Side-chain changes in a nanobody modelled against a nuclear transport factor 2 family protein

The starting design is a 115-residue nanobody (VHH) that sits on strands, loops and a short stretch of helix in a nuclear transport factor 2 family protein from Comamonadaceae. All structures and outcomes are computed rather than measured, each effect coming from a comparison of predicted interfaces. Numbering is sequential along each chain, not by an antibody scheme.

Target, possibly one domain of the protein: MNFGTFISSSGRRAALAALALFALAGCASLQPATPEEAVSARAAQRWKALIAHDWPAAYEFLTPAFRATMNVERYAYRFVGVPRWLDATAVRSAKCEEDRCTVVVNIVVDYPTKANTKTLNTDVTETWLREDGQWYKYEAM

Starting nanobody: QVQLQESGGGLVQAGGSLRLSCAVSGIDLSDKSVYWYRQAPGKQRELVAIILGSYFILYADSAKGRFTISRDNTKNTVYLQMDNLKPEDTAVYYCNAPDDDQRYWGQGTQVTVSS

A model of the two together, with the target as the first chain:
């Protein structure tokens, strides 16, 4: 009795039909993110790491070329004495052309004065590059 | 020991330009952050600009569009190019570089903008 072959053949057609119908039924939820949406999510994730002082996590968002010349320990050392990042509240905009995006992120930073600490609310502009299907933050050396 | 020297200040008419320099000895600035501050008479010291490493620049609102911070690592020097100067920019300008648990200040350079 050859149940495996019969079940496999019928199950494959039914499974493919079910997956196809399920995929069609969820088609709106399967639309690929635009470059702007994809890079905005990556930029927000990087700023979440920066706010948490998770320098290794933030480092992984940088271009492969930068990481080949700057190791994570040296990268992390750059943040000694840097003002606290209070909040990176939103990506304000992302505009992409081919494999390059310009991303604007609004941030809130506190900084020392001689007598006290003050707060700056400002925008930072970031360049993001697509390499091998992924968006990376460009960093000058 | 670590020393920071500001230079390039002076008297300039409104609408003019100055380029300030912050020359550093005793530490290598290549991956370090450098800050420009200013302090007008009777006011608290306020941030003007930050350059973080080689890639990240912040400006205070008073500086945006008029001032440009830059660095030359071969000279261990950070610059503040100040264009379209206004009388409100009159202040002593200081650079500042943190290193580990220390924060090093220069002695400042006077900028005076006449109306």
């Amino acid at each position: 009795m050859n149940f495996g072959t019969f079940i496999s053949s019928s199950g494959r057609r039914a499974a493919l039909a079910a997956l196809a119908l399920f995929a069609l039924a969820g088609c709106a939820s399967l639309q690929p993110a635009t470059p702007e949406e994809a890079v905005s999510a990556r930029a927000a994730q990087r700023w979440k790491a920066l706010i948490a002082h998770d320098w290794p996590a933030a480092y992984e968002f940088l271009t492969p070329a930068f990481r080949a010349t700057m190791n994570v320990e040296r990268y992390a050392y750059r943040f000694v004495g840097v003002p606290r990042w209070l909040d990176a509240t939103a990506v304000r905009s992302a505009k992409c052309e081919e494999d390059r995006c310009t991303v604007v992120v609004n941030i809130v930073v506190d900084y020392p004065t001689k007598a006290n600490t003050k707060t700056l609310n400002t925008d930072v502009t970031e360049t993001w590059l697509r390499e091998d299907g992924q968006w990376y933050k460009y960093e000058a050396m | 020991q670590v020393q920071l020297q500001e230079s390039g200040g002076g008297l300039v008419q409104a609408g003019g330009s100055l380029r300030l320099s912050c020359a550093v000895s005793g530490i290598d600035l290549s991956d370090k952050s450098v800050y420009w501050y200013r302090q007008a008479p009777g006011k608290q010291r306020e941030l003007v600009a930050i350059i973080l490493g080689s890639y990240f620049i912040l400006y205070a609102d008073s500086a945006k569009g008029r001032f440009t911070i830059s660095r030359d690592n071969t000279k261990n020097t950070v610059y503040l190019q100040m264009d379209n100067l206004k009388p409100e920019d009159t202040a002593v300008y200081y650079c500042n570089a943190p290193d580990d648990d220390q924060r090093y200040w220069g002695q400042g350079t006077q900028v005076t903008v006449s109306s």

In CDR1, D31 forms salt bridges with target R74 and R78, K32 hydrogen-bonds to target Y77, and Y35 lies on target P83 while hydrogen-bonding to the backbone of target G81. CDR2 supplies hydrophobic contacts, with L52 on target V82, F56 on target W47 and W85, and L58 on target I107. Framework residues Y37 and L47 meet target Y111, and P98 in CDR3 rests on target G81. Each mutant is made from, and compared with, the best design so far, called the reference.

1. P98->W in CDR3 leaves the prediction essentially unchanged. Tryptophan rests on target G81 as proline did, so the larger ring finds no new partner. Nanobody Y55 gains a hydrogen bond to the backbone of target R78, and L58 reaches target L120 and T122, without net benefit. The starting design remains the reference.

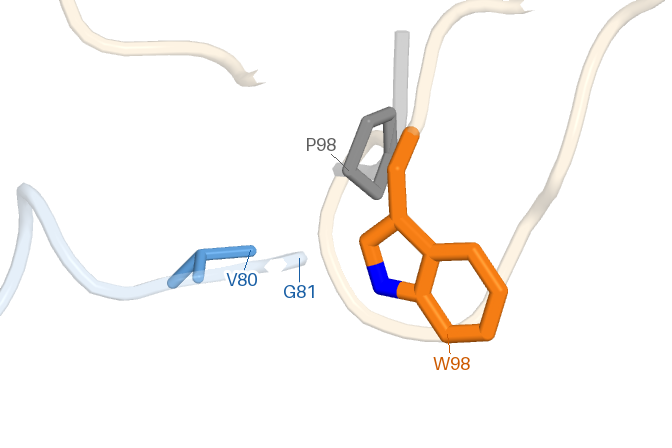
P98->W beside target V80 and G81, with the old side chain in gray, the new one in orange and target residues in blue. Dashes in these pictures mark polar contacts in a single prediction; only those that persist from model to model count as bonds in the text.

2. Y35->N in CDR1 with L52->I in CDR2 is computed to be unfavorable and is set aside. The mutant has no reliable placement on the target. Asparagine lacks the ring that covered target P83, and isoleucine changes the shape presented to target V82, but either mutation could be responsible.

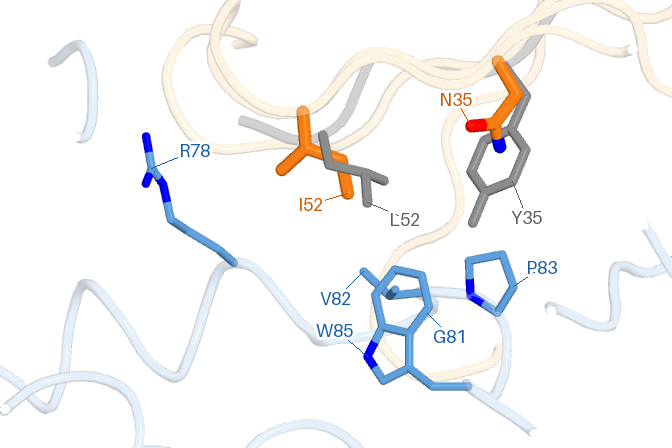
L52->I and Y35->N laid onto the earlier design's pose, near target R78, G81, V82, P83 and W85.

3. L52->W and Y59->F, both in CDR2, come out level with the reference, which stays. W52 keeps the contact with target V82 and extends to target W85, while nanobody K32 loses its hydrogen bond to target Y77. Where Y59 only grazed target L120 and T122, F59 hydrogen-bonds to T122 through its backbone, which requires no side-chain hydroxyl.

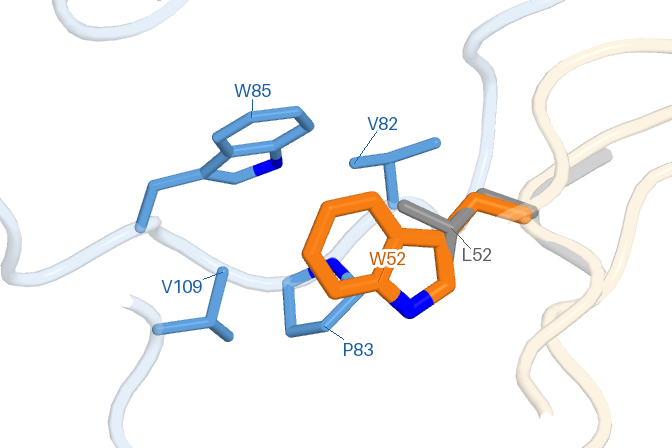
L52->W near target V82, P83, W85 and V109, with the old binder laid onto the new pose.

4. With Y35->M alone, the nanobody is expected to be a weaker binder, and the mutation is dropped. Its position on the target becomes uncertain. Methionine is hydrophobic but flexible, and probably replaces neither the flat ring on target P83 nor the hydrogen bond to the backbone of target G81.

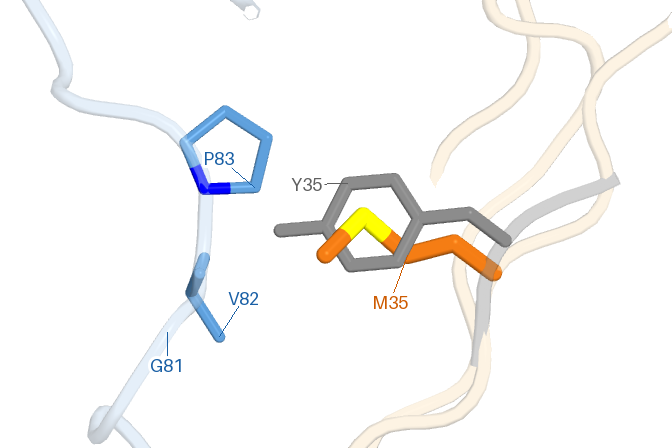
Y35->M beside target G81, V82 and P83.

5. Y35->W with L52->V comes out ahead in the prediction, and both mutations enter the reference. W35 gives up the hydrogen bond to target G81 but spans target P83, Y111 and P112, a patch of rings well suited to a broad indole. V52 still touches target V82. The gain survives the loss of contacts from nanobody K32, F56 and L58 to target Y77, W47 and I107, respectively, although this mutant cannot apportion credit between its mutations.

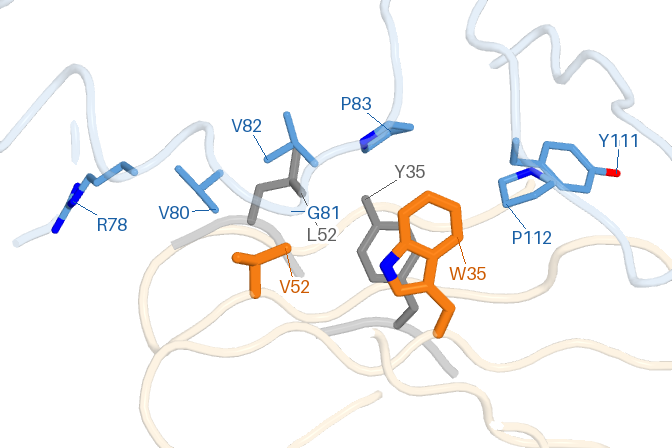
Y35->W and L52->V among target R78, V80, G81, V82, P83, Y111 and P112.

6. For W35->F with Y59->Q, the predicted effect is strongly negative, and neither is kept. No dependable arrangement of the complex emerges. Phenylalanine may be too small to bridge target P83, Y111 and P112. Glutamine could in principle retain the backbone hydrogen bond from Y59 to target T122, but its own effect is not separated here.

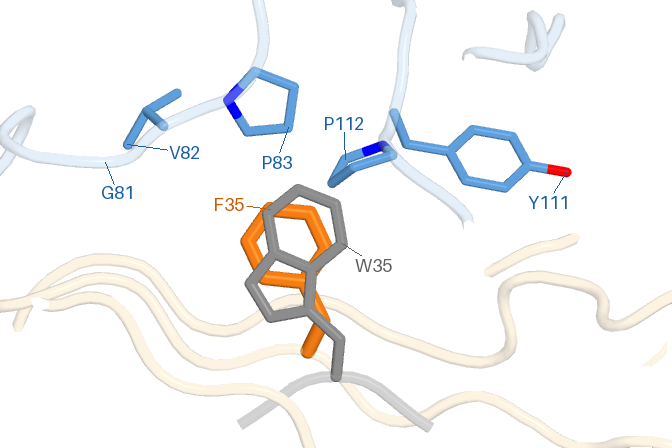
W35->F near target G81, V82, P83, Y111 and P112.

7. L58->K in CDR2 falls far behind in the prediction and is discarded. Leucine lies against target T122, near the hydrophobic strand residues I107, V109 and V124. The mutant cannot be placed with confidence, plausibly because burying a charged amine on this surface costs its hydration and offers little in return.

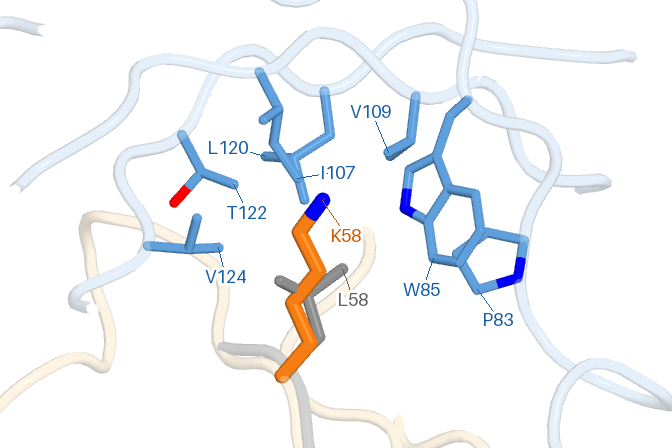
L58->K laid onto the earlier design's pose, near target P83, W85, I107, V109, L120, T122 and V124.

8. Combining I50->F and L58->I in CDR2 makes no appreciable computed difference, so the reference stands. I50 sat on target P83, whereas F50 merely brushes target V82, and position 58 shifts from target T122 to I107. Nanobody V52 moves from target V82 to R78, while Y55 gains target A140 and F56 regains target W47. These hydrophobic replacements appear to trade one fit for a comparable one.

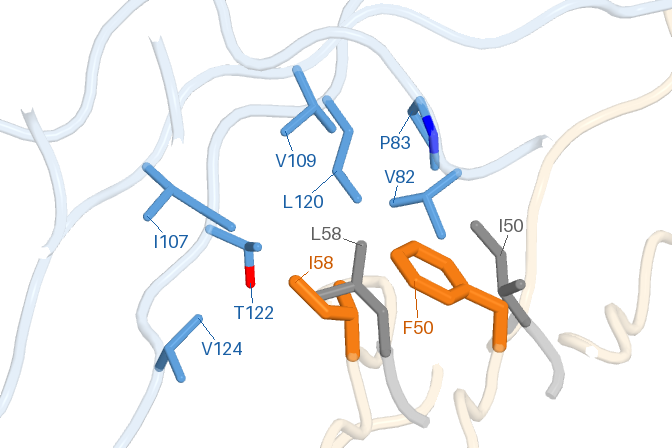
L58->I and I50->F near target V82, P83, I107, V109, L120, T122 and V124.

9. The predicted effect of S54->Y in CDR2 is neutral, and serine is retained. Neither side chain holds a persistent contact with the target in this comparison, so the added ring seems to have nothing to lie against.

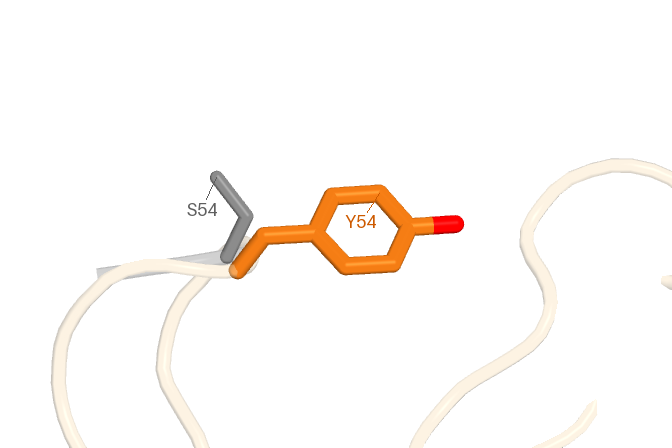
S54->Y, with no target residue close enough to be drawn.

10. P98->W, now made alongside W35 and V52, is computed to be favorable and joins the reference. Proline has no lasting target contact in this background, whereas tryptophan lies on target V80 and G81, and nanobody D100 gains a hydrogen bond to target Y77. The same mutation was neutral in mutant 1, so its effect evidently depends on the surrounding residues.

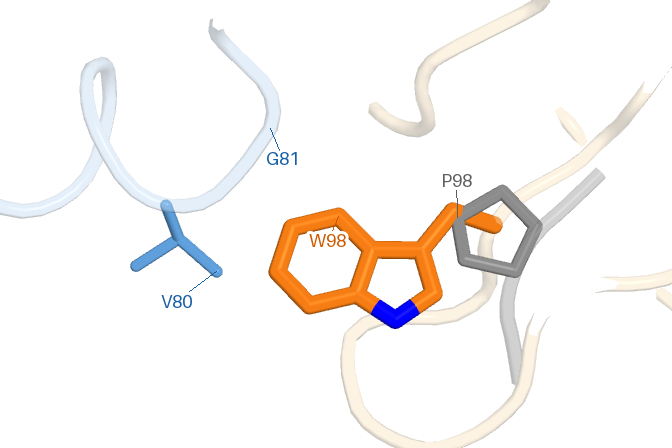
P98->W beside target V80 and G81.

11. S33->T in CDR1 with S54->Y is expected to give a much weaker binder and is not carried forward. The docking is no longer well defined. In the reference, S33 fits against target G81 and hydrogen-bonds to its backbone, so an extra methyl group may crowd it. Yet S54 now hydrogen-bonds to the backbone of target M141, and the earlier neutrality of Y54 need not hold.

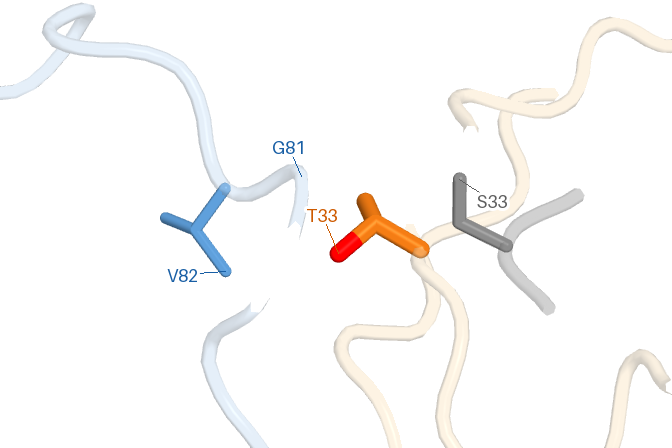
S33->T beside target G81 and V82.

12. F56->L in CDR2 is computed to be highly unfavorable, and phenylalanine stays. Its ring covers target V82, P83 and W85, whereas leucine keeps W85 and turns to target V124. Nanobody Y55 gains target E139, but S33 loses its packing on target G81, and D61 and K64 lose hydrogen bonds to target T122 and D123. The ring may therefore help seat the wider interface.

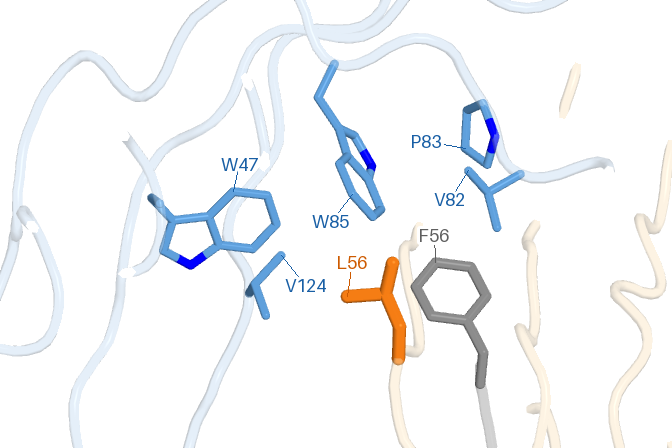
F56->L among target W47, V82, P83, W85 and V124.

13. S33->V with Y59->W comes out far behind in the prediction, leaving the reference as it is. No trustworthy placement is found. Valine adds branching beside target G81, as threonine did, and also removes the hydroxyl. Tryptophan might instead disturb the backbone hydrogen bond from position 59 to target T122, so the cause remains ambiguous.

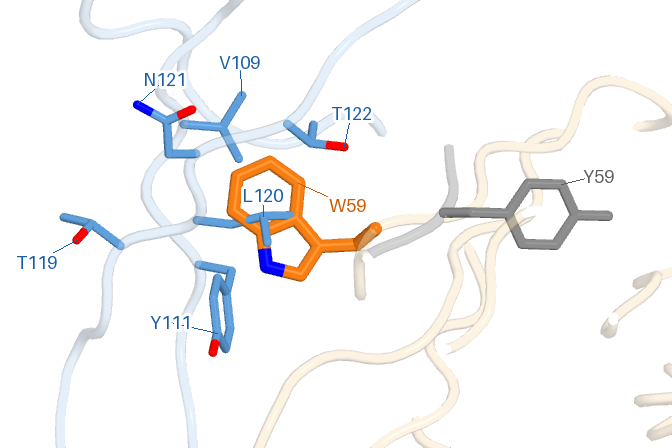
Y59->W laid onto the earlier design's pose, near target V109, Y111, T119, L120, N121 and T122.

14. R103->M in CDR3 has a large negative predicted effect and is rejected. Both side chains touch target P112, which nanobody W98 now also reaches, so the local contacts do not explain the result. The losses lie in CDR1, where S33 parts from target G81 and W35 from target P83. Arginine may help maintain how the nanobody sits.

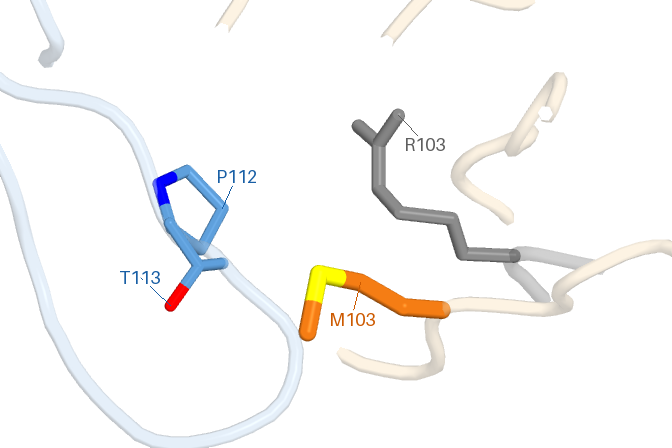
R103->M beside target P112 and T113.

15. Reverting with W35->Y is expected to weaken binding, and tryptophan is kept. Tyrosine recovers the hydrogen bond to the backbone of target G81 but gives up the packing on target P83, Y111 and P112. Nanobody S33 also loses its packing on G81, and D100 its bond to target Y77. This isolated change suggests that broad ring contact is worth more here than the hydrogen bond.

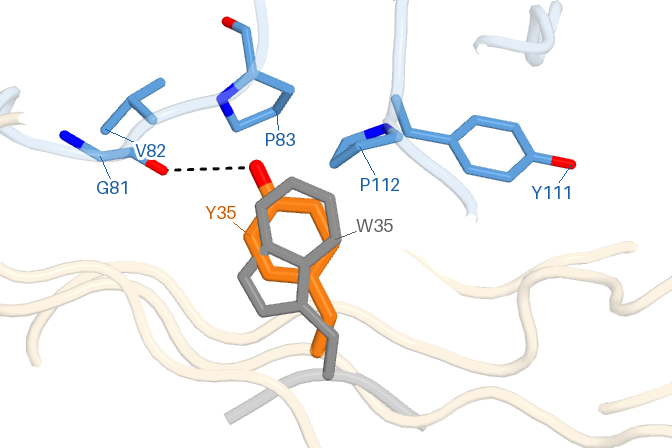
W35->Y near target G81, V82, P83, Y111 and P112.

16. W98->L is expected to make a stronger binder and becomes the new reference. Tryptophan lay on target V80 and G81, whereas leucine scarcely reaches G81, and nanobody D100 loses its hydrogen bond to target Y77. The contacts do not account for the improvement.

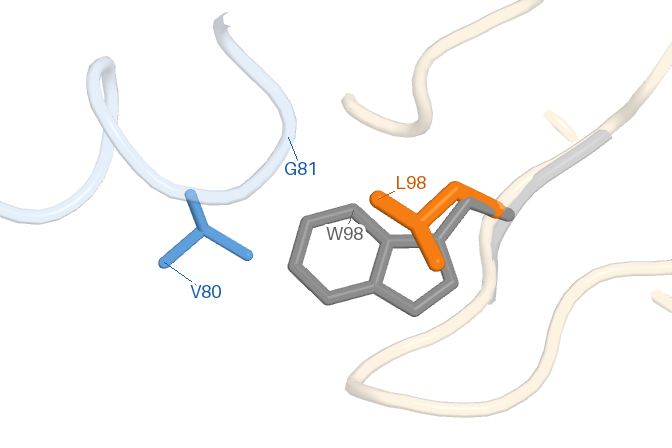
W98->L beside target V80 and G81.

Mutant 16 is the best design overall, carrying Y35->W, L52->V and P98->L. It comes out far ahead of the start in the prediction, although its modelled interface is only moderately confident.

Final nanobody: QVQLQESGGGLVQAGGSLRLSCAVSGIDLSDKSVWWYRQAPGKQRELVAIIVGSYFILYADSAKGRFTISRDNTKNTVYLQMDNLKPEDTAVYYCNALDDDQRYWGQGTQVTVSS

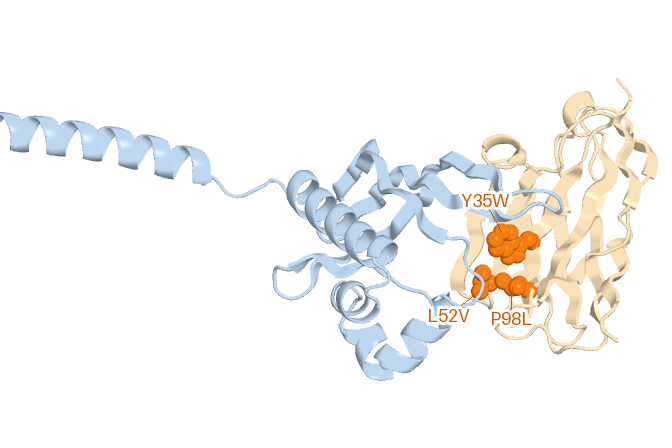
The whole final complex, with the target in pale blue, the binder in pale orange and side chains that differ from the start as orange spheres.

Against this target, the predictions favor broad aromatic coverage of the G81 to P83 loop and its neighbors. Nanobody position 35 does best with tryptophan, which joins target V82 and P83 to Y111 and P112, and position 56 with phenylalanine, which covers target V82, P83 and W85. Framework Y37 and L47 add packing on target Y111, with hydrophobic residues at 50 and 52 lining the target loop. Position 58 suits an aliphatic side chain facing target V109 and T122, while the backbone of nanobody Y59 and framework D61 and K64 hydrogen-bond to T122. Arginine is preferred to methionine at 103, and leucine to tryptophan at 98, for reasons the direct contacts leave open.

The predictions argue against smaller side chains at nanobody positions 35 and 56, and against lysine at 58. Serine is the cautious choice at 33, against target G81, although its branched replacements were tested only with other mutations. Added bulk is not favored for its own sake, and appears most useful where a ring can bridge neighboring hydrophobic patches on the target.